# Editing a minibinder against a carrier domain-containing protein

The target is a carrier domain-containing protein from Alkalilimnicola ehrlichii.

Target sequence: MNIEALARAKTTETSQMDLLSRQVEELISHVLGRTLTISPEKRLAEDLHFDSLKMFDLMMLLEEKFDILIPVGEIYHIETVHDLVQAVANLDPQLEPTDMQA

Starting binder: SELEEALEMVEEALEPLGEVVDEKRRRAKERKRRGEPPDEELEEEIRELLRLFAKLIDIRQEIVEEIEEERRRRQ

Predicted structure:
Amino acid sequence: MNIEALARAKTTETSQMDLLSRQVEELISHVLGRTLTISPEKRLAEDLHFDSLKMFDLMMLLEEKFDILIPVGEIYHIETVHDLVQAVANLDPQLEPTDMQA
Amino acid sequence: SELEEALEMVEEALEPLGEVVDEKRRRAKERKRRGEPPDEELEEEIRELLRLFAKLIDIRQEIVEEIEEERRRRQ
């Protein structure tokens, strides 16, 4: 693999993450009941005021939209919108897995 | 300390509860994927266990906040 191919792979991943971020942010706005500009560094509990029930509502929406299951233990490690996007990306079967062969 | 021991006890309860909740959620998701109707008893169990899990998380947060307050008093 040459440096140019590696650079293209990184650019493609960034675009997929940007799209995923927008989709996650739309679901966050839905749970909050408002259309907000949500930045990736916002903390779900402290800045967006998610309590445990709102987190489970969001989790259920994400699981249905992306056909994933988010372990509840992982949710309590998620602080920011970026962390949530990363967790969904790791579980989303529609994103290209790098080296997974089953 | 007694607060740190209490925190550890709450975290030890969260672990097996989380495993049970996730196992039941996987079963419910597999039923839906197979086109089977929702199991009302399973769905109710999941909701009840999630409520319990949320309460334990709130308790954990209160203990963490008390530990932080105690540290400030010792300055």
């Amino acid at each position: 693999m040459n440096i140019e191919a590696l650079a293209r792979a990184k650019t493609t991943e960034t675009s997929q993450m940007d799209l995923l971020s927008r989709q996650v942010e739309e679901l966050i706005s839905h749970v909050l009941g408002r259309t907000l500009t949500i930045s990736p560094e916002k903390r779900l509990a402290e800045d967006l005021h998610f309590d445990s029930l709102k987190m489970f509502d969001l989790m259920m929406l994400l699981e249905e939209k992306f056909d994933i299951l988010i372990p509840v233990g992982e949710i309590y490690h998620i602080e920011t919108v970026h962390d949530l996007v990363q967790a969904v990306a790791n579980l989303d079967p529609q994103l290209e897995p790098t080296d997974m062969q089953a | 300390s007694e607060l740190e021991e209490a925190l550890e006890m709450v975290e030890e309860a969260l672990e097996p509860l989380g495993e049970v909740v996730d196992e039941k959620r996987r079963r419910a998701k597999e039923r839906k994927r197979r086109g089977e109707p929702p199991d009302e008893e399973l769905e109710e169990e999941i909701r009840e266990l999630l409520r319990l899990f949320a309460k334990l998380i709130d308790i954990r947060q209160e203990i963490v906040e008390e530990i932080e307050e105690e540290r400030r008093r010792r300055q």

All structures and effects on binding described here come from a prediction model, and none from a laboratory measurement.

## Gly18 to Tyr, Asp22 to Tyr, Arg25 to Leu

In the starting binder, our first baseline, Gly18 grazes target Val72, while Asp22 rests on target Pro71 and hydrogen-bonds to Val72's backbone. Binder Arg25 lies against the target's Met59 and Leu69, forms a salt bridge with Glu63 and bonds to Ile70's backbone. What happens if these first-helix positions become Tyr, Tyr and Leu?

Computed binding goes down, and the binder docks differently. Its Tyr18 meets target Phe56, Val72 and Ile75, its Tyr22 bonds to target Glu63, and its Leu25 touches target Leu53, Phe56 and Met60. The new contacts apparently cannot replace the original polar anchors.

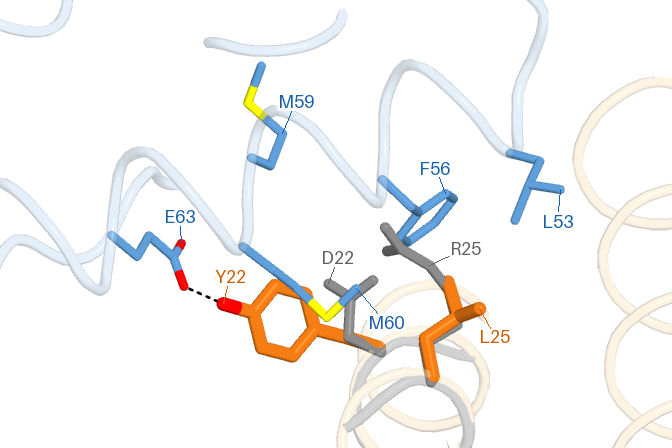
Arg25 to Leu and Asp22 to Tyr near target Phe56, Met60 and Glu63, with the old binder overlaid on the mutant's pose (old side chains gray, new orange, target blue). These views use one predicted model apiece and draw its polar contacts as dashes; the text goes by what most predictions agree on, which may be fewer bonds.

## Lys32 to His, Arg33 to Lys, Phe53 to Arg

Binder Lys32 pairs with target Glu64, and binder Arg33 has no steady partner. On the second helix, Phe53 sits against target Phe56, Val72 and Tyr76. How do His, Lys and Arg fare in their places?

Predicted affinity decreases sharply, with no reliable docking arrangement. A charge in that hydrophobic patch is a plausible cause, though the edits are not tested separately.

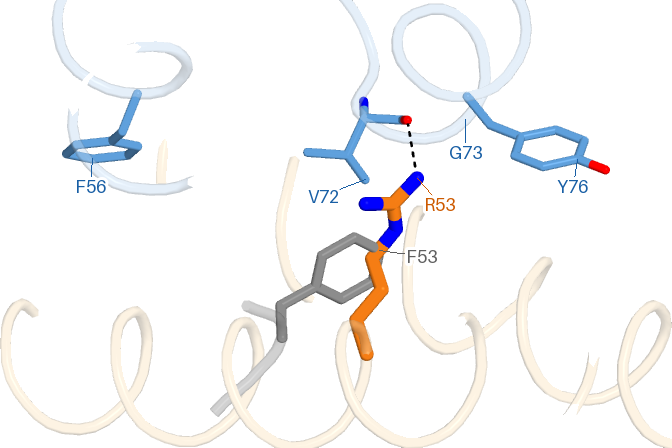
Phe53 to Arg beside target Phe56, Val72 and Tyr76.

## Leu50 to Glu, Phe53 to Met

Binder Leu50 and Phe53 both lean on target Phe56. What follows from an acid at 50 and a flexible Met at 53?

The mutant is expected to be a weaker binder. Both residues still reach target Phe56, and binder Val21 joins Met53 on target Val72, but Met53 misses target Tyr76. The cost may lie in placing a carboxylate against an aromatic ring.

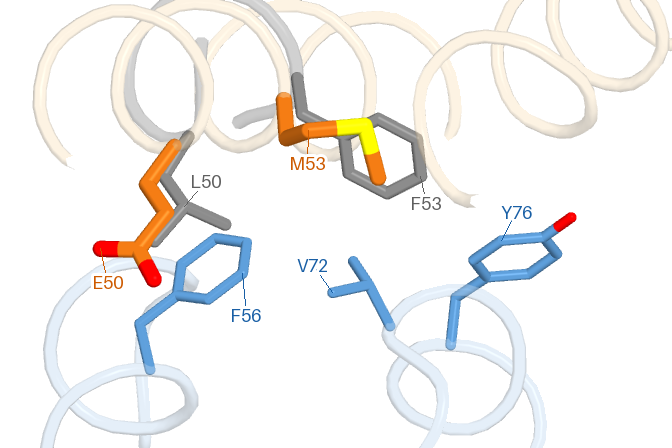
Phe53 to Met and Leu50 to Glu with target Phe56, Val72 and Tyr76.

## Gly18 to His, Lys29 to Asn

Binder Gly18 lies near target Val72. Binder Lys29 pairs with the target's Asp67, bonds to Ile68's backbone and runs along Ile68 and Leu69. What does lengthening the first to His and shortening the second to Asn do?

Predicted binding is reduced. His18 only brushes target Val72, as Asn29 does target Leu69, although binder Asp22 gains packing on Val72. Asn probably lacks the reach and charge that suit this target loop.

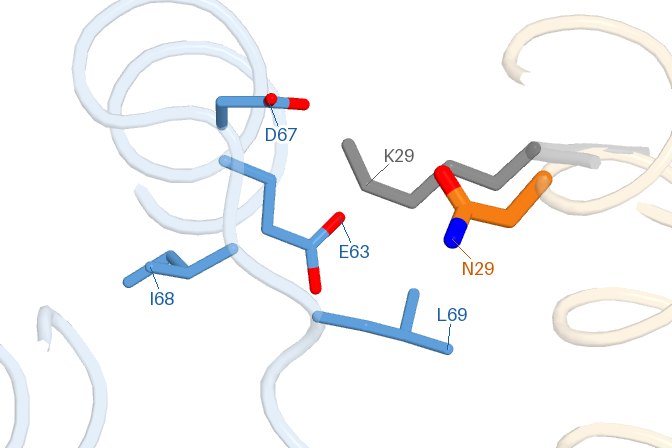
Lys29 to Asn near target Asp67, Ile68 and Leu69.

## Asp22 to Ser, Arg25 to Tyr, Lys29 to Asp

Binder Asp22, Arg25 and Lys29 all hydrogen-bond to the target backbone between Ile68 and Val72. Can Ser, Tyr and Asp serve there?

The predicted loss is large, and the model cannot place the binder with confidence. Removing the positive partners of target Glu63 and Asp67 while adding an acid likely turns attraction into repulsion.

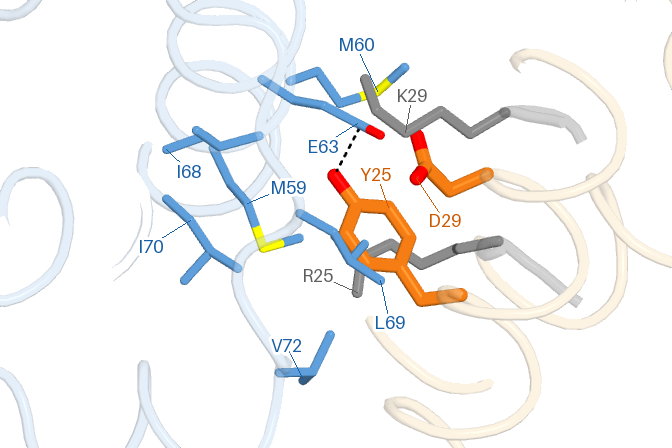
Arg25 to Tyr and Lys29 to Asp with target Glu63, Ile68, Leu69 and Ile70.

## Asp22 to Phe, Arg25 to Trp, Asp58 to Leu

Binder Asp22 and Arg25 hold the target backbone, while binder Asp58 just reaches target Ser52. What if all three turn hydrophobic, as Phe, Trp and Leu?

Computed binding goes far down, leaving no trustworthy complex. Exposed backbone needs hydrogen-bond partners, and greasy bulk is presumably a poor substitute.

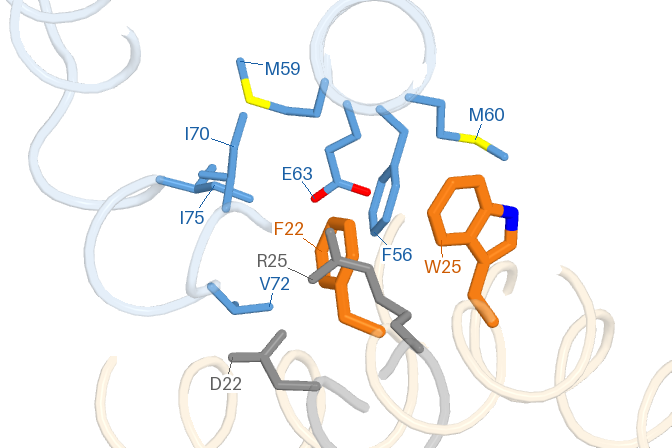
Arg25 to Trp and Asp22 to Phe near target Met59, Glu63, Ile70 and Val72.

## Gly18 to Ala, Arg47 to Glu, Ala54 to Lys

On the binder, Gly18 skims target Val72, Arg47 has no lasting contact, and Ala54 touches target Phe56. Where do Ala, Glu and Lys take the design?

Predicted affinity increases, and this mutant becomes the baseline. Lys54 keeps the contact with target Phe56, Ala18 brushes target Val72 and Gly73, and Glu47 stays uninvolved. Binder Val21 now packs against target Val72. Ala may steady the helix, and the long hydrocarbon stem of Lys may cover the ring better, but no single edit can take the credit.

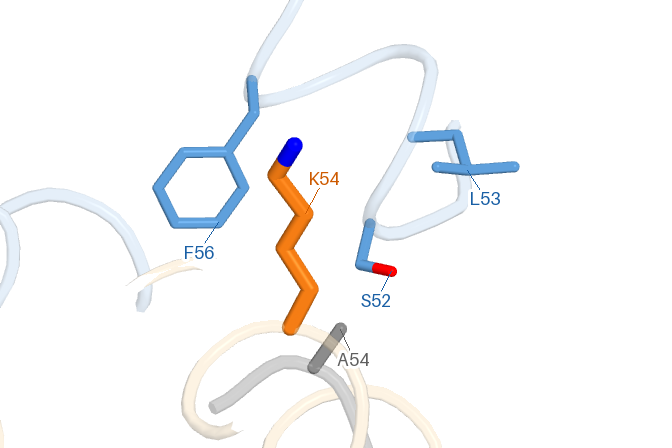
Ala54 to Lys beside target Ser52, Leu53 and Phe56.

## Arg25 to His, Asp58 to Lys

In the new baseline, binder Arg25 engages target Glu63, Leu69, Ile70 and Val72, and binder Asp58 hydrogen-bonds to target Ser52. How does the interface respond to His and Lys?

Predicted binding is greatly reduced, and no dependable pose emerges. The shorter, mostly neutral His probably cannot keep the salt bridge to Glu63, while a charged Lys side chain cannot accept a hydrogen bond from Ser52.

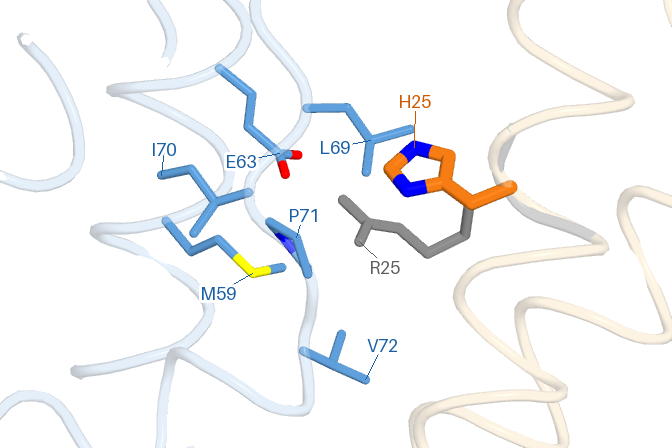
Arg25 to His, overlaid on the baseline pose, with target Glu63, Leu69 and Ile70.

## Phe53 to Trp, Asp58 to Thr, Gln61 to Leu

Binder Phe53 occupies the patch of target Phe56, Val72 and Tyr76. Further along, Asp58 bonds to target Ser52 and Gln61 has no regular partner. What comes of Trp, Thr and Leu?

A much weaker binder is expected, with its placement uncertain. Trp may crowd the patch, and Thr may be a poorer partner for Ser52.

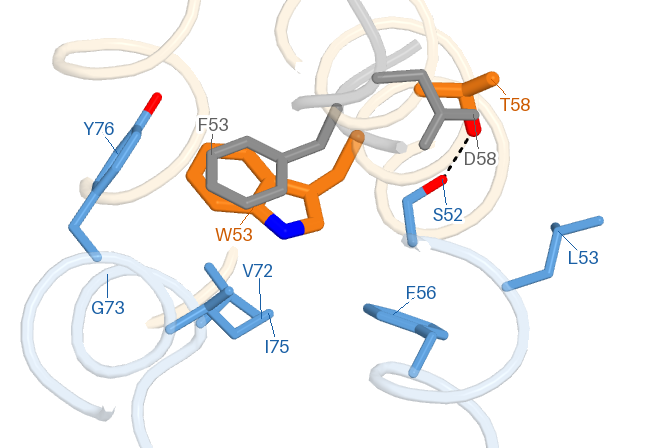
Phe53 to Trp and Asp58 to Thr with target Ser52, Phe56, Val72 and Tyr76.

## Ala13 to Ile, Leu14 to Met

Binder Ala13 makes no steady contact, and its neighbor Leu14 rests on target Tyr76. Does it matter if they become Ile and Met?

Computed binding goes up, and both edits join the baseline. Met14 stays on target Tyr76, and Ile13 remains off the interface. Binder Gln61 picks up target Ala45, while binder Phe53 leaves target Phe56. The helices may settle a little differently, but the contacts offer no clear explanation.

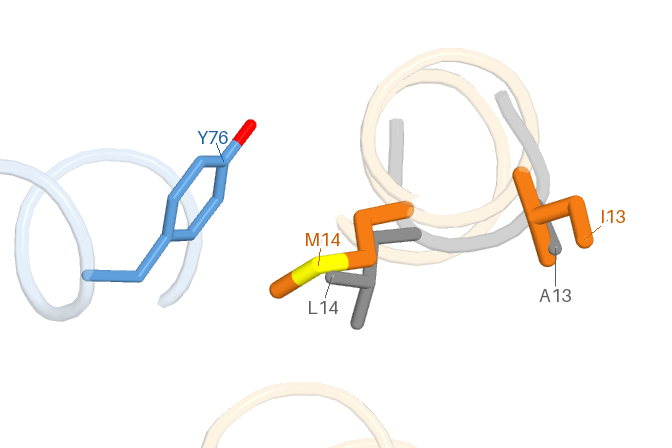
Leu14 to Met and Ala13 to Ile with target Tyr76.

## Val21 to Ile, Phe53 to Met, Val64 to Ile

Binder Val21 touches target Val72, binder Phe53 touches target Val72 and Tyr76, and binder Val64 has no consistent contact. What do Ile, Met and Ile bring?

They bring a predicted gain, and all three are carried forward. Ile21 and Met53 both meet target Val72, while Ile64 finds no partner. Binder Lys54 gains target Leu53 as binder Arg25 loses Val72. A better hydrophobic fit around Val72 is a reasonable guess. Met53 also featured in the earlier loss with Glu50, which casts suspicion on that acid, though the baseline has since changed.

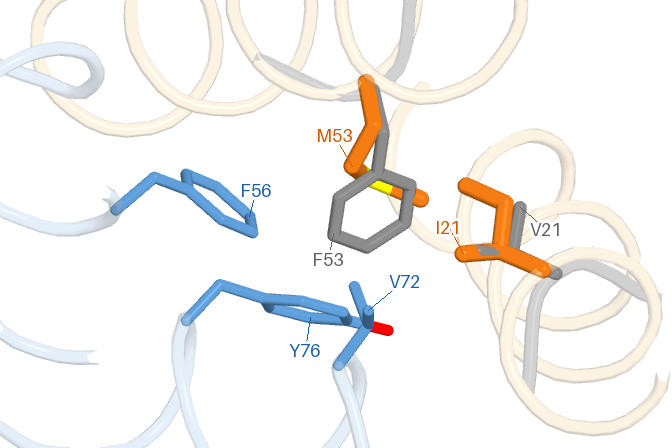
Phe53 to Met and Val21 to Ile near target Phe56, Val72 and Tyr76.

## Ala18 to Gln, Leu50 to Arg, Asp58 to His

Binder Ala18 now sits against target Val72, and binder Leu50 against target Phe56. Binder Asp58 bonds to both the backbone and side chain of target Ser52. How do the larger Gln, Arg and His compare?

Predicted affinity decreases steeply, and the pose shifts. Gln18 keeps target Val72, and Arg50 adds target Met60 and a salt bridge to Glu64, but His58 merely grazes target Leu53. Binder Met14, Ile21 and Asp22 lose packing. The new salt bridge seemingly cannot pay for this disruption and the missing Ser52 bonds.

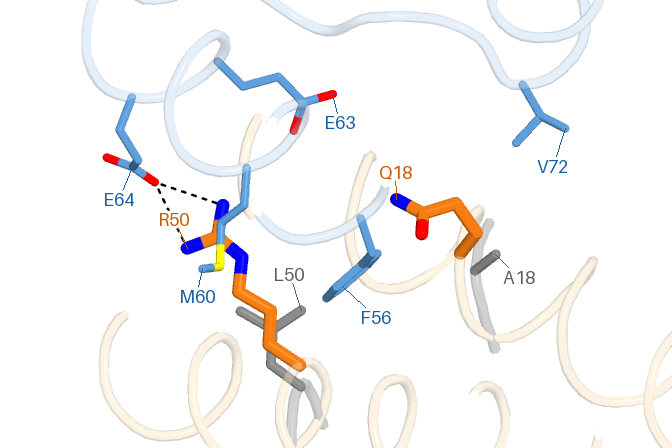
Leu50 to Arg and Ala18 to Gln near target Phe56, Glu64 and Val72, with the old binder overlaid on the mutant's pose.

## Arg26 to Tyr, Glu65 to Asp, Glu68 to Lys

Binder Arg26 lies on target Leu69. Binder Glu65 and Glu68 are both near target Glu46, and Glu68 pairs with target Arg43. What is the effect of Tyr26, Asp65 and a charge reversal to Lys68?

Predicted binding is essentially unchanged, so the baseline stays. Lys68 pairs with target Glu46 but sits near the like-charged Arg43, probably an even trade. Tyr26 hardly reaches target Leu69, and Asp65 lies close to the acidic Glu46.

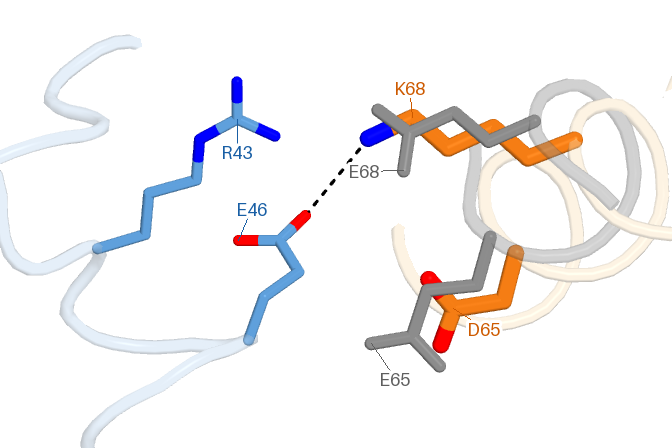
Glu68 to Lys and Glu65 to Asp with target Arg43 and Glu46.

## Glu15 to Leu, Ile21 to Leu, Arg25 to His

In the binder, Glu15 brushes target Tyr76, Ile21 meets target Val72, and Arg25 holds target Glu63, Leu69 and Ile70. What happens with two leucines and a histidine?

A large predicted loss follows, without a credible docked structure. His25 is shared with an earlier heavy loss, suggesting that the arginine matters, although neither mutant isolates it.

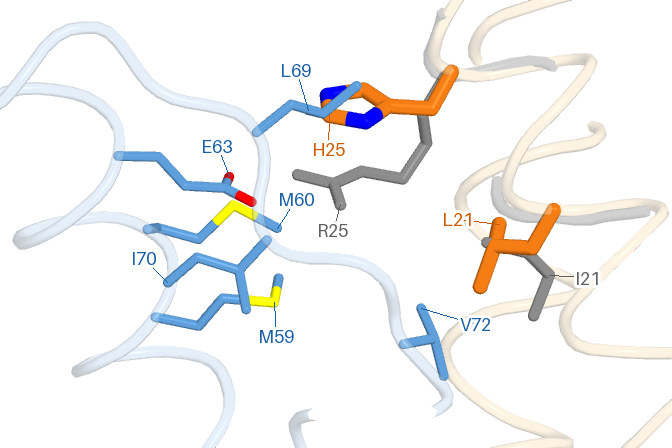
Arg25 to His and Ile21 to Leu, overlaid on the baseline pose, near target Glu63, Ile70 and Val72.

## Glu11 to Gln, Gln61 to Lys

Binder Glu11 has no stable contact, whereas binder Gln61 rests on target Ala45 and hydrogen-bonds to target Glu46. With position 11 made neutral, how does Lys fare near that acid?

Computed binding goes down. Lys61 forms no salt bridge and only skims target Ala45 and Phe50, and Gln11 stays clear. The amide's geometry probably counts for more here than an opposite charge.

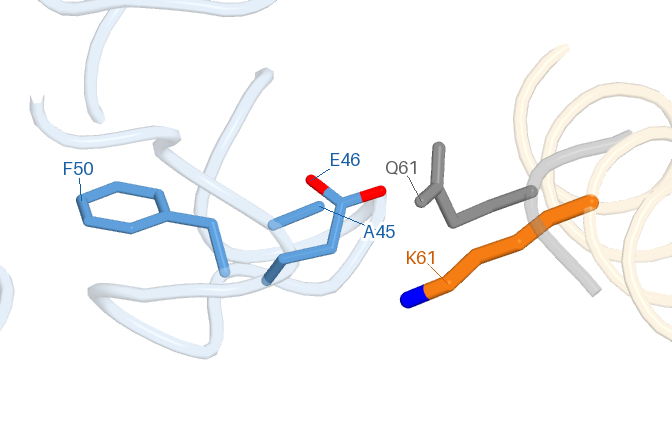
Gln61 to Lys beside target Ala45, Glu46 and Phe50.

## Lys29 to Trp, Lys54 to Leu, Gln61 to Ile

Binder Lys29 engages target Asp67 and Leu69, binder Lys54 covers target Ser52, Leu53 and Phe56, and binder Gln61 bonds to target Glu46. Do Trp, Leu and Ile suit these sites?

This mutant is expected to bind more weakly. Trp29 keeps target Leu69 without the salt bridge, and binder Arg26 loses that leucine. Leu54 retains its backbone bond to target Ser52 but misses Leu53, while Ile61 disengages. The added hydrophobicity appears to sacrifice polar contacts without buying new packing.

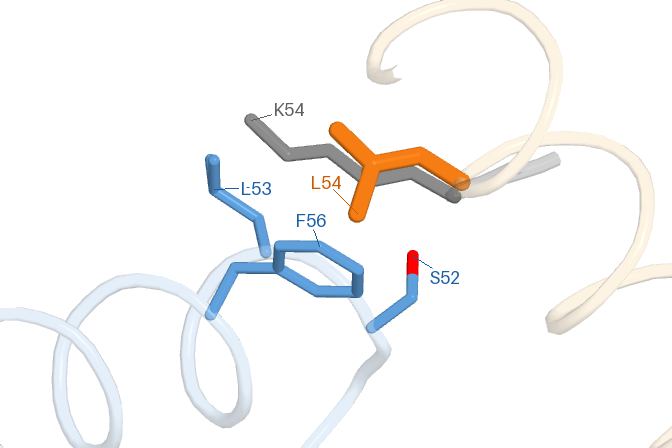
Lys54 to Leu with target Ser52, Leu53 and Phe56.

## Met14 to Phe, Asp58 to Ser, Arg60 to Val

Binder Met14 and Arg60 both lie against target Tyr76, with Arg60 also bonding to its backbone. Binder Asp58 grips target Ser52. What do Phe14, Ser58 and Val60 change?

Predicted affinity decreases greatly, and the binder's position is unresolved. Val's side chain cannot hydrogen-bond and Ser is shorter than Asp, so both polar anchors may be lost together.

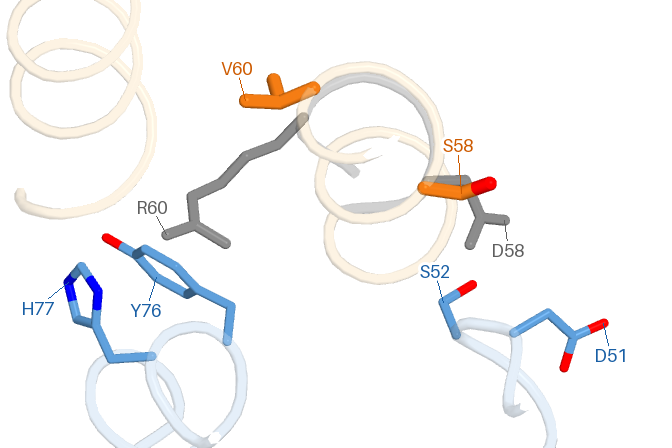
Asp58 to Ser and Arg60 to Val, overlaid on the baseline pose, near target Ser52 and Tyr76.

## Ile57 to Phe, Arg60 to Glu

Binder Ile57 spans target Ser52, Phe56 and Tyr76, and binder Arg60 bonds to Tyr76's backbone. How does the target receive a ring at 57 and an acid at 60?

Computed binding goes down sharply. Phe57 retains only target Tyr76, which Glu60 scarcely reaches. Binder Lys54 and Asp58 lose hydrogen bonds to target Ser52, and binder Gln61 leaves target Ala45. The ring may wedge the helix away, and Glu cannot donate a hydrogen bond as Arg does.

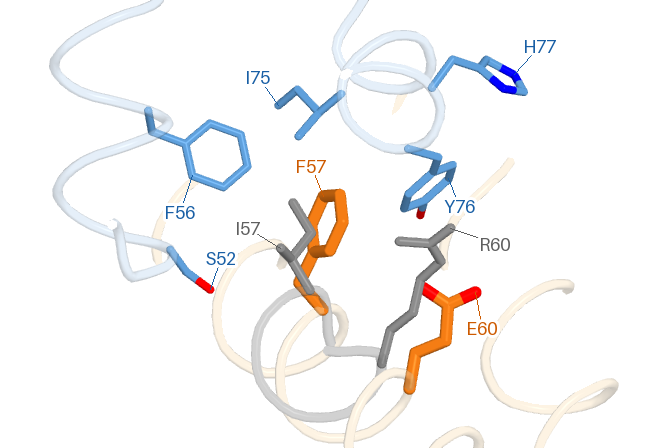
Ile57 to Phe and Arg60 to Glu with target Ser52, Phe56 and Tyr76.

## Ile57 to Val, Arg60 to Glu, Glu68 to Met

Binder Ile57 and Arg60 share target Tyr76, and binder Glu68 pairs with target Arg43. What if Glu60 comes with a smaller Val57 and a neutral Met68?

Predicted binding is severely reduced, with no convincing complex. Glu60, common to this mutant and the previous one, is a likely contributor, though Val57 may also underfill its site.

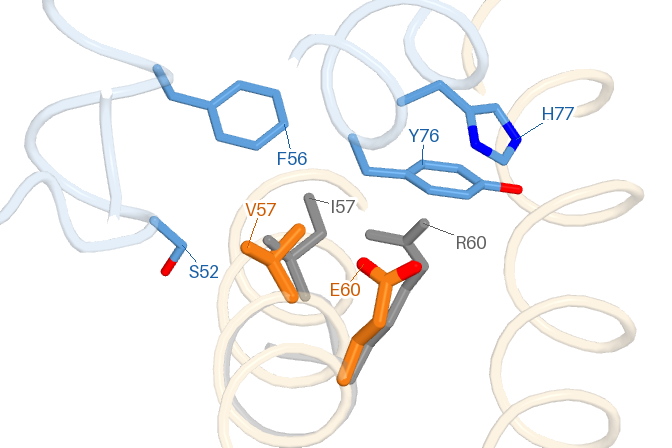
Ile57 to Val and Arg60 to Glu, overlaid on the baseline pose, near target Ser52, Phe56 and Tyr76.

## What this target wants from a binder

The best design is expected to be a far stronger binder than the start. It combines Ala13 to Ile, Leu14 to Met, Gly18 to Ala, Val21 to Ile, Arg47 to Glu, Phe53 to Met, Ala54 to Lys and Val64 to Ile.

Final binder: SELEEALEMVEEIMEPLAEVIDEKRRRAKERKRRGEPPDEELEEEIEELLRLMKKLIDIRQEIIEEIEEERRRRQ

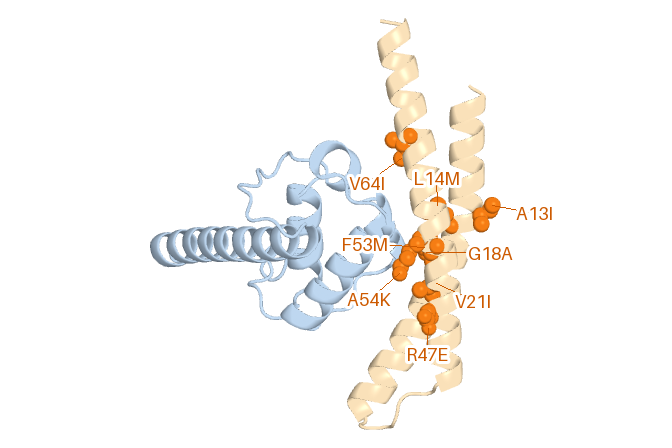
The whole final complex, with the target pale blue, the binder pale orange and side chains that differ from the start as orange spheres.

The predictions favor moderately sized hydrophobic side chains over target Phe56, Val72 and Tyr76. The binder supplies Met14, a small Ala18, Ile21, Leu50, Met53 and Ile57, helped by the stem of Lys54.

Around this core they favor polar anchors, many reaching the target's backbone. On the binder's first helix, Asp22 bonds to target Val72, Arg25 to target Glu63 and Ile70, and Lys29 to target Asp67. On the second, Asp58 holds target Ser52, Arg60 target Tyr76, and Gln61 target Glu46. Binder positions 26, 65 and 68 look more tolerant.

The predictions disfavor replacing those anchors, especially binder Arg25, Asp58 and Arg60, as well as putting charge at binder positions 50 or 53 or bulk at 18 or 57. Since every mutant combines several edits, these preferences for individual positions remain inferences.